Q: The target is a cupin from a Rhodospirillaceae bacterium, possibly a single domain of it.

Target sequence: MKTVVLTLDEYLSWRSSEEDLCLRLTSGDTAAITISENGHDAQAIHLNIGSEIEIPAGQWFTIETLGIQTKITFNKDKFKETIAPHEWRPTPRSSALN

Starting minibinder: QRIIFSSRREFLEYLEARFLYKRALRAYLGMRSREELLEYVRRNPDAFRKILRFARYLSADAFFRVLARNERDILEILRAAQ

Structure prediction before any mutation:
Amino acid sequence: MKTVVLTLDEYLSWRSSEEDLCLRLTSGDTAAITISENGHDAQAIHLNIGSEIEIPAGQWFTIETLGIQTKITFNKDKFKETIAPHEWRPTPRSSALN
Amino acid sequence: QRIIFSSRREFLEYLEARFLYKRALRAYLGMRSREELLEYVRRNPDAFRKILRFARYLSADAFFRVLARNERDILEILRAAQ
Repeated sequence: MKTVVLTLDEYLSWRSSEEDLCLRLTSGDTAAITISENGHDAQAIHLNIGSEIEIPAGQWFTIETLGIQTKITFNKDKFKETIAPHEWRPTPRSSALN
Repeated sequence: QRIIFSSRREFLEYLEARFLYKRALRAYLGMRSREELLEYVRRNPDAFRKILRFARYLSADAFFRVLARNERDILEILRAAQ
């Protein structure tokens, strides 16, 4: 199983997996996980110790701690990832909202 | 806890609050004494209000675990902010 440790100044940059993932917060402070189907619309999940969340294949996600240190464990050891080529920031859709 | 945003504006406001919260948390963790914390709050009431505003997205346990070693420190911070 893959494990990531994040401190206050760190984050897991936007990425997606070709496989369904289950993430568990195995120790430390609350994490904020932001997910998006399309890189534009997003929702946030605040994950506490001992809790887990499923991220379907193809969904974009990023993770940061909301405290000093967070340890996240994935249910898979190896999986294909696509990492966003630059830091994504939510932007208004360019469509009819203007 | 899942947070679903009803608009892009609401999502951007959440991200701004989260950023400001983490910036304030970093400043707090760099403080060496209770007196430094109280002076920070007195000098920066707006920053402290932003921390409290973000707290609406946290459970009480998460808030205490992150911002204070114990309940006493949190109560003193709140008192100083008033």

How does the binder sit?

A: Its N-terminal segment pairs with the target strand carrying Ala44 and His46. Its first helix runs across the target's Thr34, Glu64, Leu66 and Leu8, and later helices also reach His46 and Leu66. All structures and binding changes here are computed by a prediction model, not measured.

Q: In the binder's third helix, Tyr57 makes a backbone hydrogen bond to target His46. What does p.Tyr57Leu do?

A: Predicted affinity is higher, and this mutant becomes the baseline. Leucine keeps the bond, which needs no ring, while binder Tyr21 loses target Leu66 and binder Phe54 loses target His46. The contacts don't explain the gain.

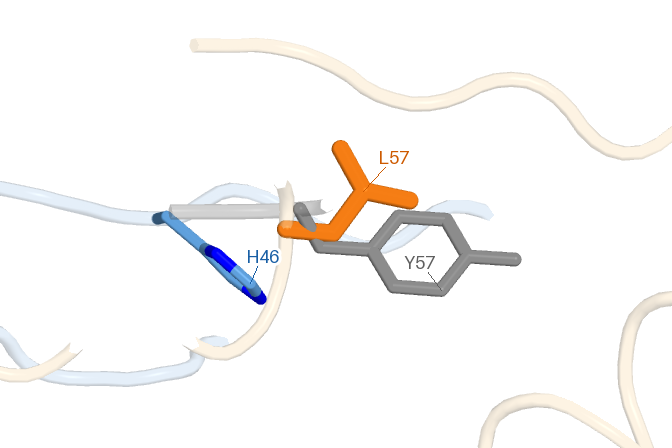
Mutation p.Tyr57Leu beside His46, with the old side chain gray, the new one orange and target residues blue. These views use one predicted model apiece and draw its polar contacts as dashes; some don't hold up in repeat predictions, and the text doesn't count them.

Q: Leu15, in the first helix, rests against target Pro90. How about p.Leu15Met?

A: The modelled interaction gets much weaker. Methionine only grazes Pro90, and binder Leu57 loses its hydrogen bond. A flexible, unbranched chain may fit the proline less snugly.

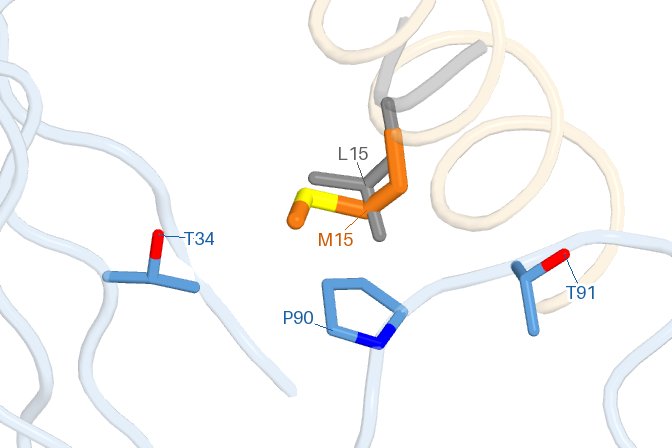
Mutation p.Leu15Met with target Thr34, Pro90 and Thr91.

Q: What about p.Phe5Leu, p.Leu15Lys and p.Asp61Glu together? Phe5 lies against target Gln43 and Ala44, Leu15 against Pro90, and loop residue Asp61 near the like-charged target Asp29.

A: This mutant is far less likely to bind, by the model. It has no reliable placement, so its contacts can't be read, and no single mutation can be blamed.

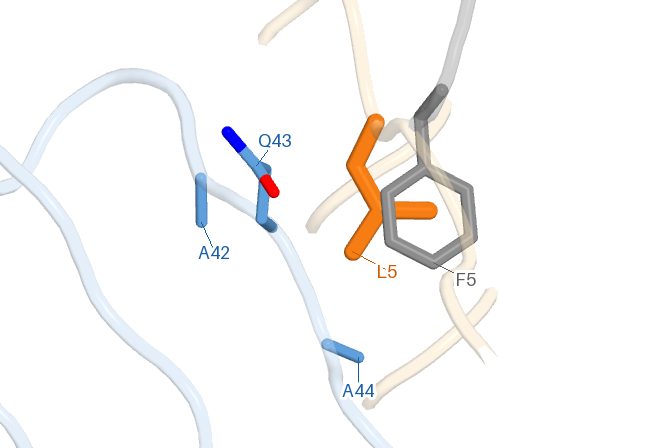
Mutation p.Phe5Leu with target Ala42, Gln43 and Ala44.

Q: And p.Tyr14Ile, p.Phe19Met and p.Leu25Ile, all in the first helix? Tyr14 touches target Ala44 and hydrogen-bonds to His46, Phe19 has no steady partner, and Leu25 meets target Leu8 and Gly67.

A: Predicted affinity is much lower, and the binding position is uncertain. Isoleucine cannot supply tyrosine's hydrogen bond, but that is only one possible cause.

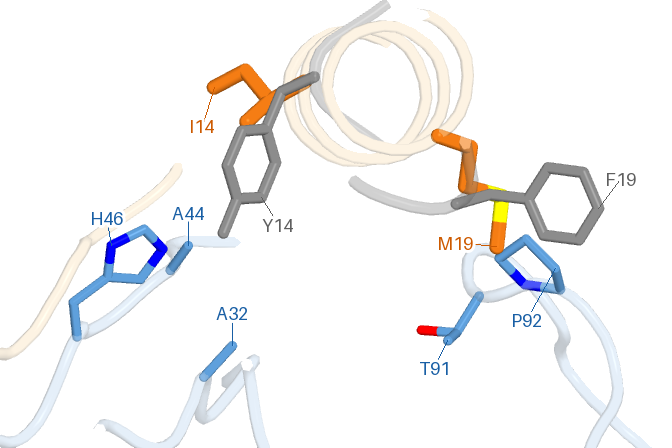
Mutations p.Tyr14Ile and p.Phe19Met, overlaid on the baseline's pose, with target Ala32, Ala44, His46, Thr91 and Pro92.

Q: What if p.Phe5Leu alone replaces the ring lying on target Gln43 and Ala44?

A: By the model, binding is much less likely. The binder shifts: Leu5 pairs its backbone with target Ala42, and binder Ile3 stops packing against target Ala44. The ring probably helps seat this segment along the strand.

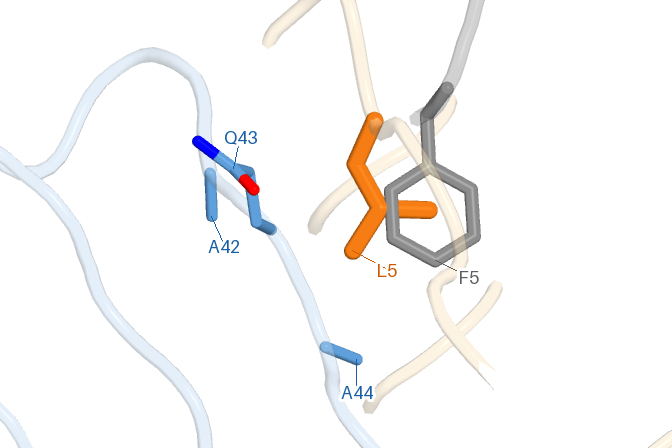
Mutation p.Phe5Leu alongside target Ala42, Gln43 and Ala44.

Q: Binder Arg18 touches target Ala32 and Leu66, hydrogen-bonds to Thr34 and forms a salt bridge with Glu64. What happens with p.Arg18Leu?

A: The modelled interaction gets far weaker. Leucine merely leans on Glu64. Short and uncharged, it can make neither polar link, which likely accounts for the loss.

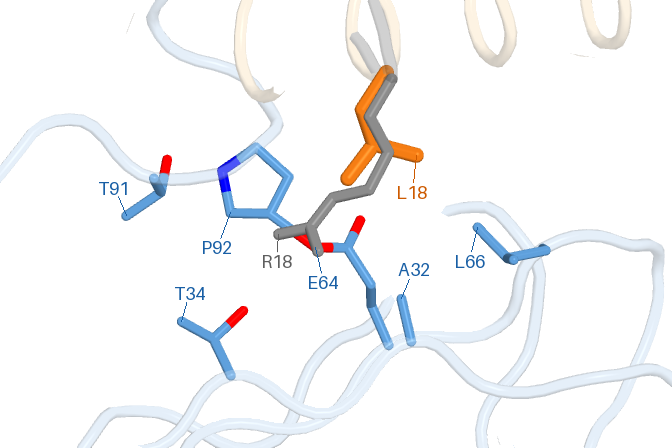
Mutation p.Arg18Leu with target Ala32, Thr34, Glu64, Leu66, Thr91 and Pro92.

Q: Phe11, early in the first helix, covers target Thr34 and Ala42. How does p.Phe11Leu fare?

A: Predicted affinity is much lower. Leucine keeps Ala42 but misses Thr34, suggesting that it takes a broad ring to span this patch.

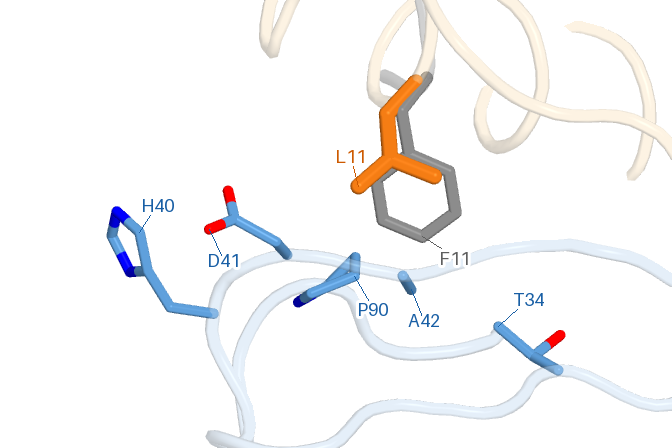
Mutation p.Phe11Leu with target Thr34, His40, Asp41, Ala42 and Pro90.

Q: Binder Phe19 has no steady contact with the target. What does p.Phe19Lys do?

A: The mutant is much less likely to bind, by the model. Lysine finds no partner either, and binder Leu15 loses target Pro90, so the effect may be indirect.

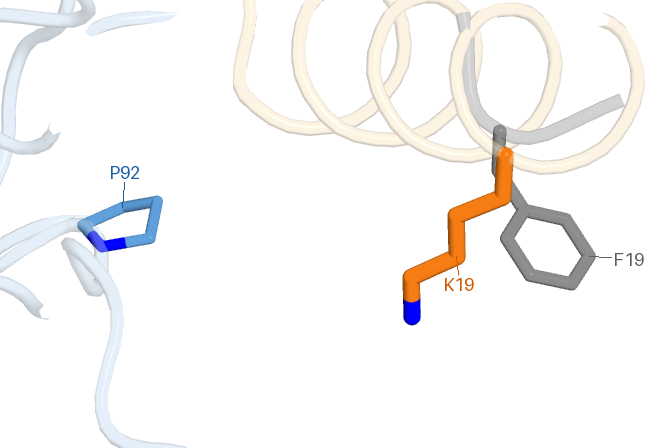
Mutation p.Phe19Lys near target Pro92.

Q: What about p.Leu15Phe, where the binder's leucine meets target Pro90?

A: The modelled interaction gets much weaker. The ring keeps Pro90 and adds target Thr34, so extra contact is no guarantee of improvement. Shape may matter more here than size.

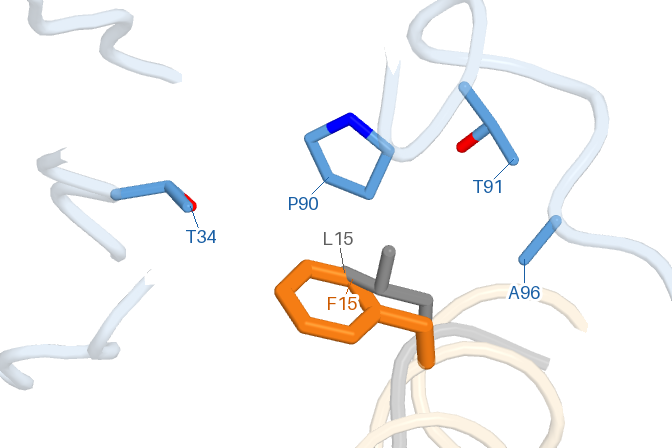
Mutation p.Leu15Phe with target Thr34, Pro90, Thr91 and Ala96.

Q: Binder Ile3 pairs its backbone with target Ala44 and nestles against Ala44 and His46. How about p.Ile3Met?

A: Predicted affinity is far lower, although methionine keeps those contacts. Binder Leu57 loses its bond to His46. Isoleucine's branching, which favors extended backbones, may help hold the pairing steady.

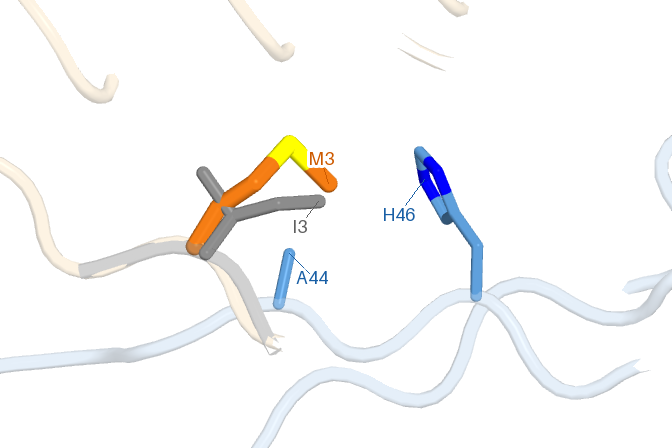
Mutation p.Ile3Met with target Ala44 and His46.

Q: And p.Leu15Ile, swapping the leucine on target Pro90 for its isomer?

A: Binding is far less likely, by the model. Isoleucine only brushes target Arg89, Pro90 and Thr91, and binder Leu25 loses target Leu8. Together with methionine and phenylalanine, this suggests a site suited to leucine's particular shape.

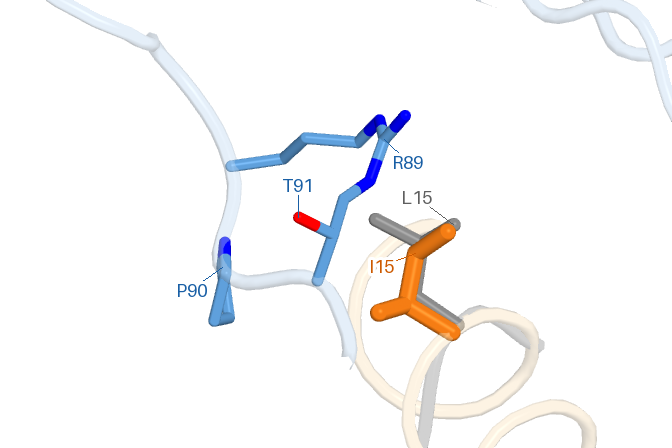
Mutation p.Leu15Ile with target Arg89, Pro90 and Thr91.

Q: Binder Lys22 forms a salt bridge with target Glu64, touches Leu8 and hydrogen-bonds to the backbones of Leu8 and Thr65. What does p.Lys22Tyr do?

A: The modelled interaction gets much weaker. Tyrosine keeps Leu8 and reaches target Asp9 and Arg93, but gives up the salt bridge and the Thr65 bond. The new contacts apparently cannot replace a positive charge beside Glu64.

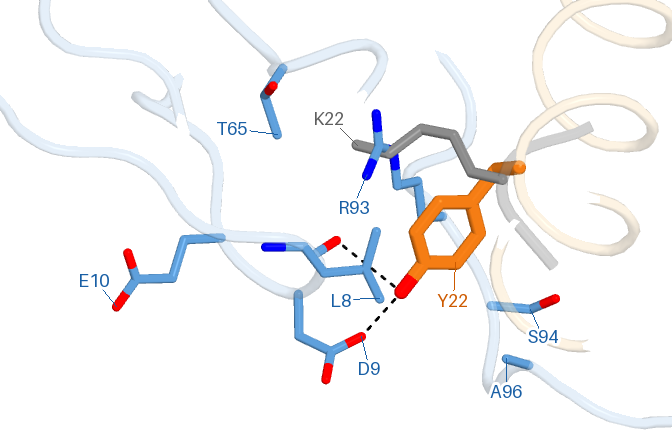
Mutation p.Lys22Tyr with target Leu8, Asp9, Glu10, Thr65, Arg93, Ser94 and Ala96.

Q: What about p.Phe19Leu, at the binder position without a steady partner?

A: Predicted affinity is much lower. Leucine reaches target Pro92, while binder Lys22 stops packing on target Leu8 and binder Leu57 loses its hydrogen bond. Since lysine also fares badly, the ring may support the binder's own structure, though the contacts don't establish that.

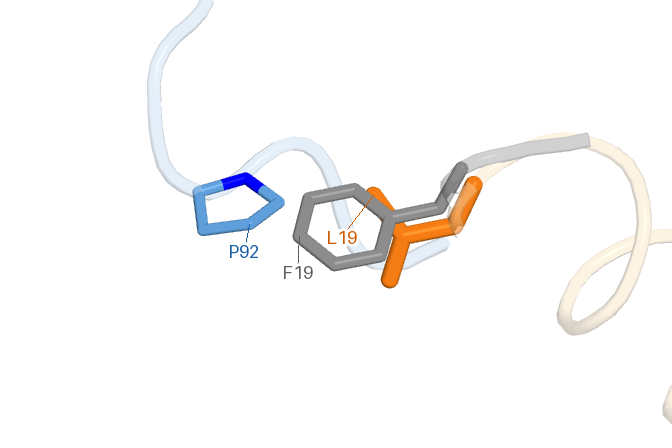
Mutation p.Phe19Leu near target Pro92.

Q: How about p.Gln1Met, p.Ala55Ser and p.Ala62Ser together? Gln1 pairs its backbone with target His46, while the alanines, in the third and fourth helices, make no lasting target contact.

A: This mutant is more likely to bind, by the model, and all three mutations enter the baseline. Met1 keeps the pairing, Ser55 stays clear of the target, and Ser62 lightly touches target Asp29. None can be credited individually.

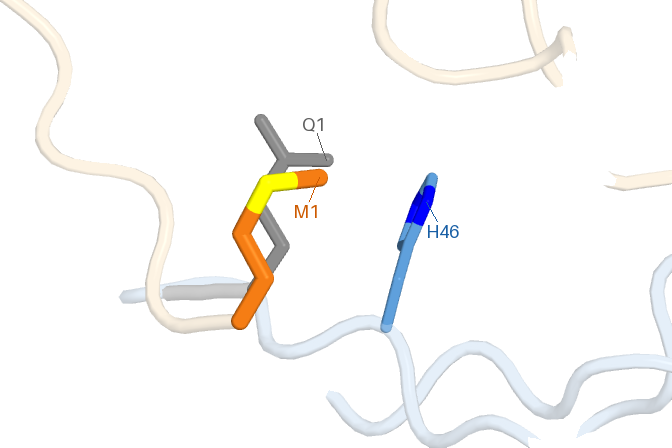
Mutation p.Gln1Met beside target His46.

Q: In this baseline, binder Asp61 hydrogen-bonds to target Thr30. What does p.Asp61Thr do?

A: The modelled interaction gets stronger, and the mutation is carried forward. Threonine sits against target Thr30 and Leu66, and binder Ser62 now hydrogen-bonds to target Asp29. Removing a negative charge near Asp29 probably eases repulsion, while threonine's methyl group suits Leu66.

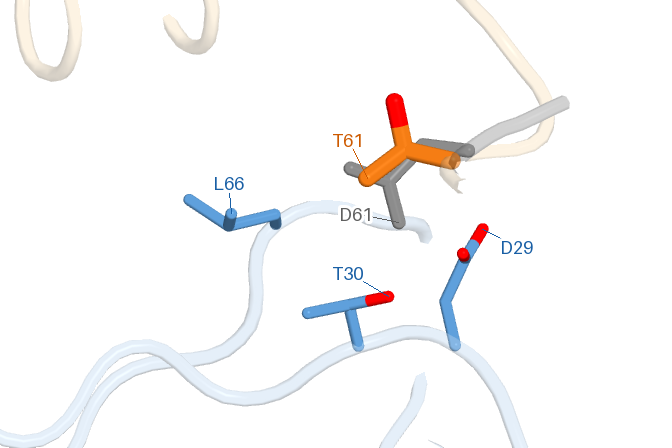
Mutation p.Asp61Thr with target Asp29, Thr30 and Leu66.

Q: And p.Phe5Val, p.Arg18Lys and p.Leu25Asn together? Phe5 now rests on target Ala44, Arg18 engages Ala32, Thr34, Glu64 and Leu66, and Leu25 meets Leu8 and Gly67.

A: Predicted affinity is far lower. Valine leaves Ala44, lysine keeps the salt bridge but loses Thr34 and Ala32, and asparagine only skims leucine's former partners. Any of these losses could contribute.

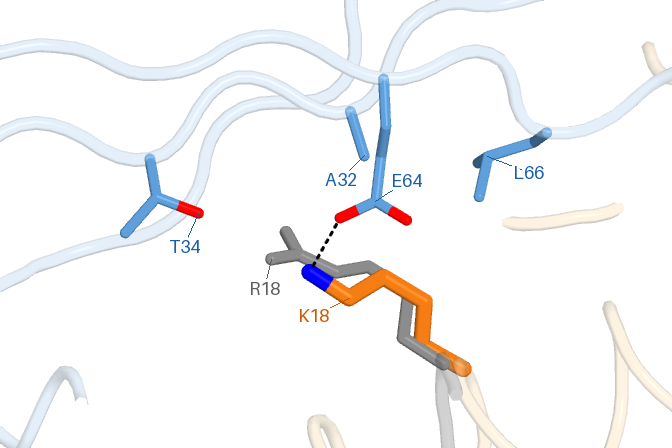
Mutation p.Arg18Lys with target Ala32, Thr34, Glu64 and Leu66.

Q: Leu20, in the first helix, has no steady target contact. What about p.Leu20Met?

A: Predicted affinity is about the same, so the baseline stays. Methionine also remains off the interface, where a similar hydrophobic side chain is plausibly tolerated.

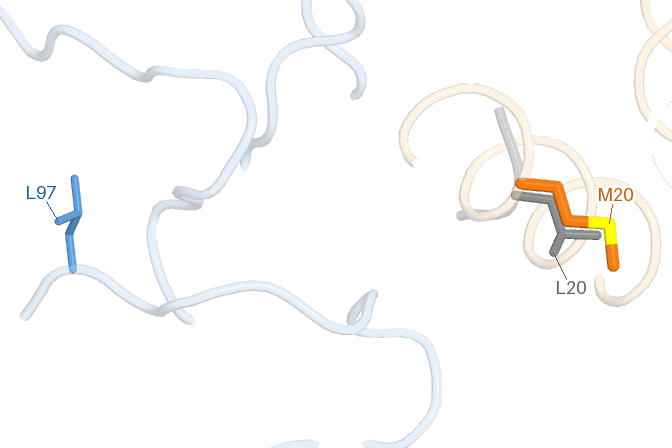
Mutation p.Leu20Met with target Leu97.

Q: Which design comes out best?

A: The one carrying p.Gln1Met, p.Ala55Ser, p.Tyr57Leu, p.Asp61Thr and p.Ala62Ser. Its predicted affinity is much higher than the starting design's, and its interface is modelled with confidence.

Final sequence: MRIIFSSRREFLEYLEARFLYKRALRAYLGMRSREELLEYVRRNPDAFRKILRFSRLLSATSFFRVLARNERDILEILRAAQ

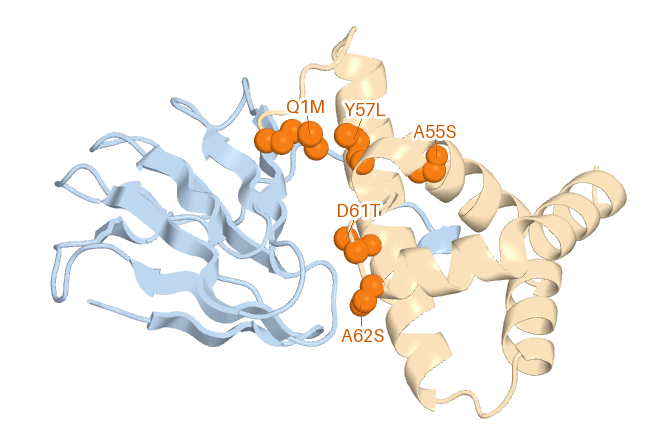
The final complex, with the target pale blue, the binder pale orange and side chains that differ from the start as orange spheres.

Q: What does this target want from a binder?

A: The predictions favor backbone pairing with target Ala44 and His46, supported by branched Ile3 and aromatic Phe5. Along the binder's first helix, they favor a ring at 11, leucine at 15 against target Pro90, and positive Arg18 and Lys22 at target Glu64. Binder Tyr14 and Leu25 also sit in the interface, but change only in combined mutants, so their individual importance is unsettled.

Further along the binder, the model prefers leucine to tyrosine at 57, and small, neutral threonine at 61, with Ser62 bonding to target Asp29. It disfavors shrinking the rings at 5 and 11, reshaping Ile3 or Leu15, removing the charges facing target Glu64, and placing aspartate near target Asp29. Binder Phe19 is also best kept, even without a steady target contact.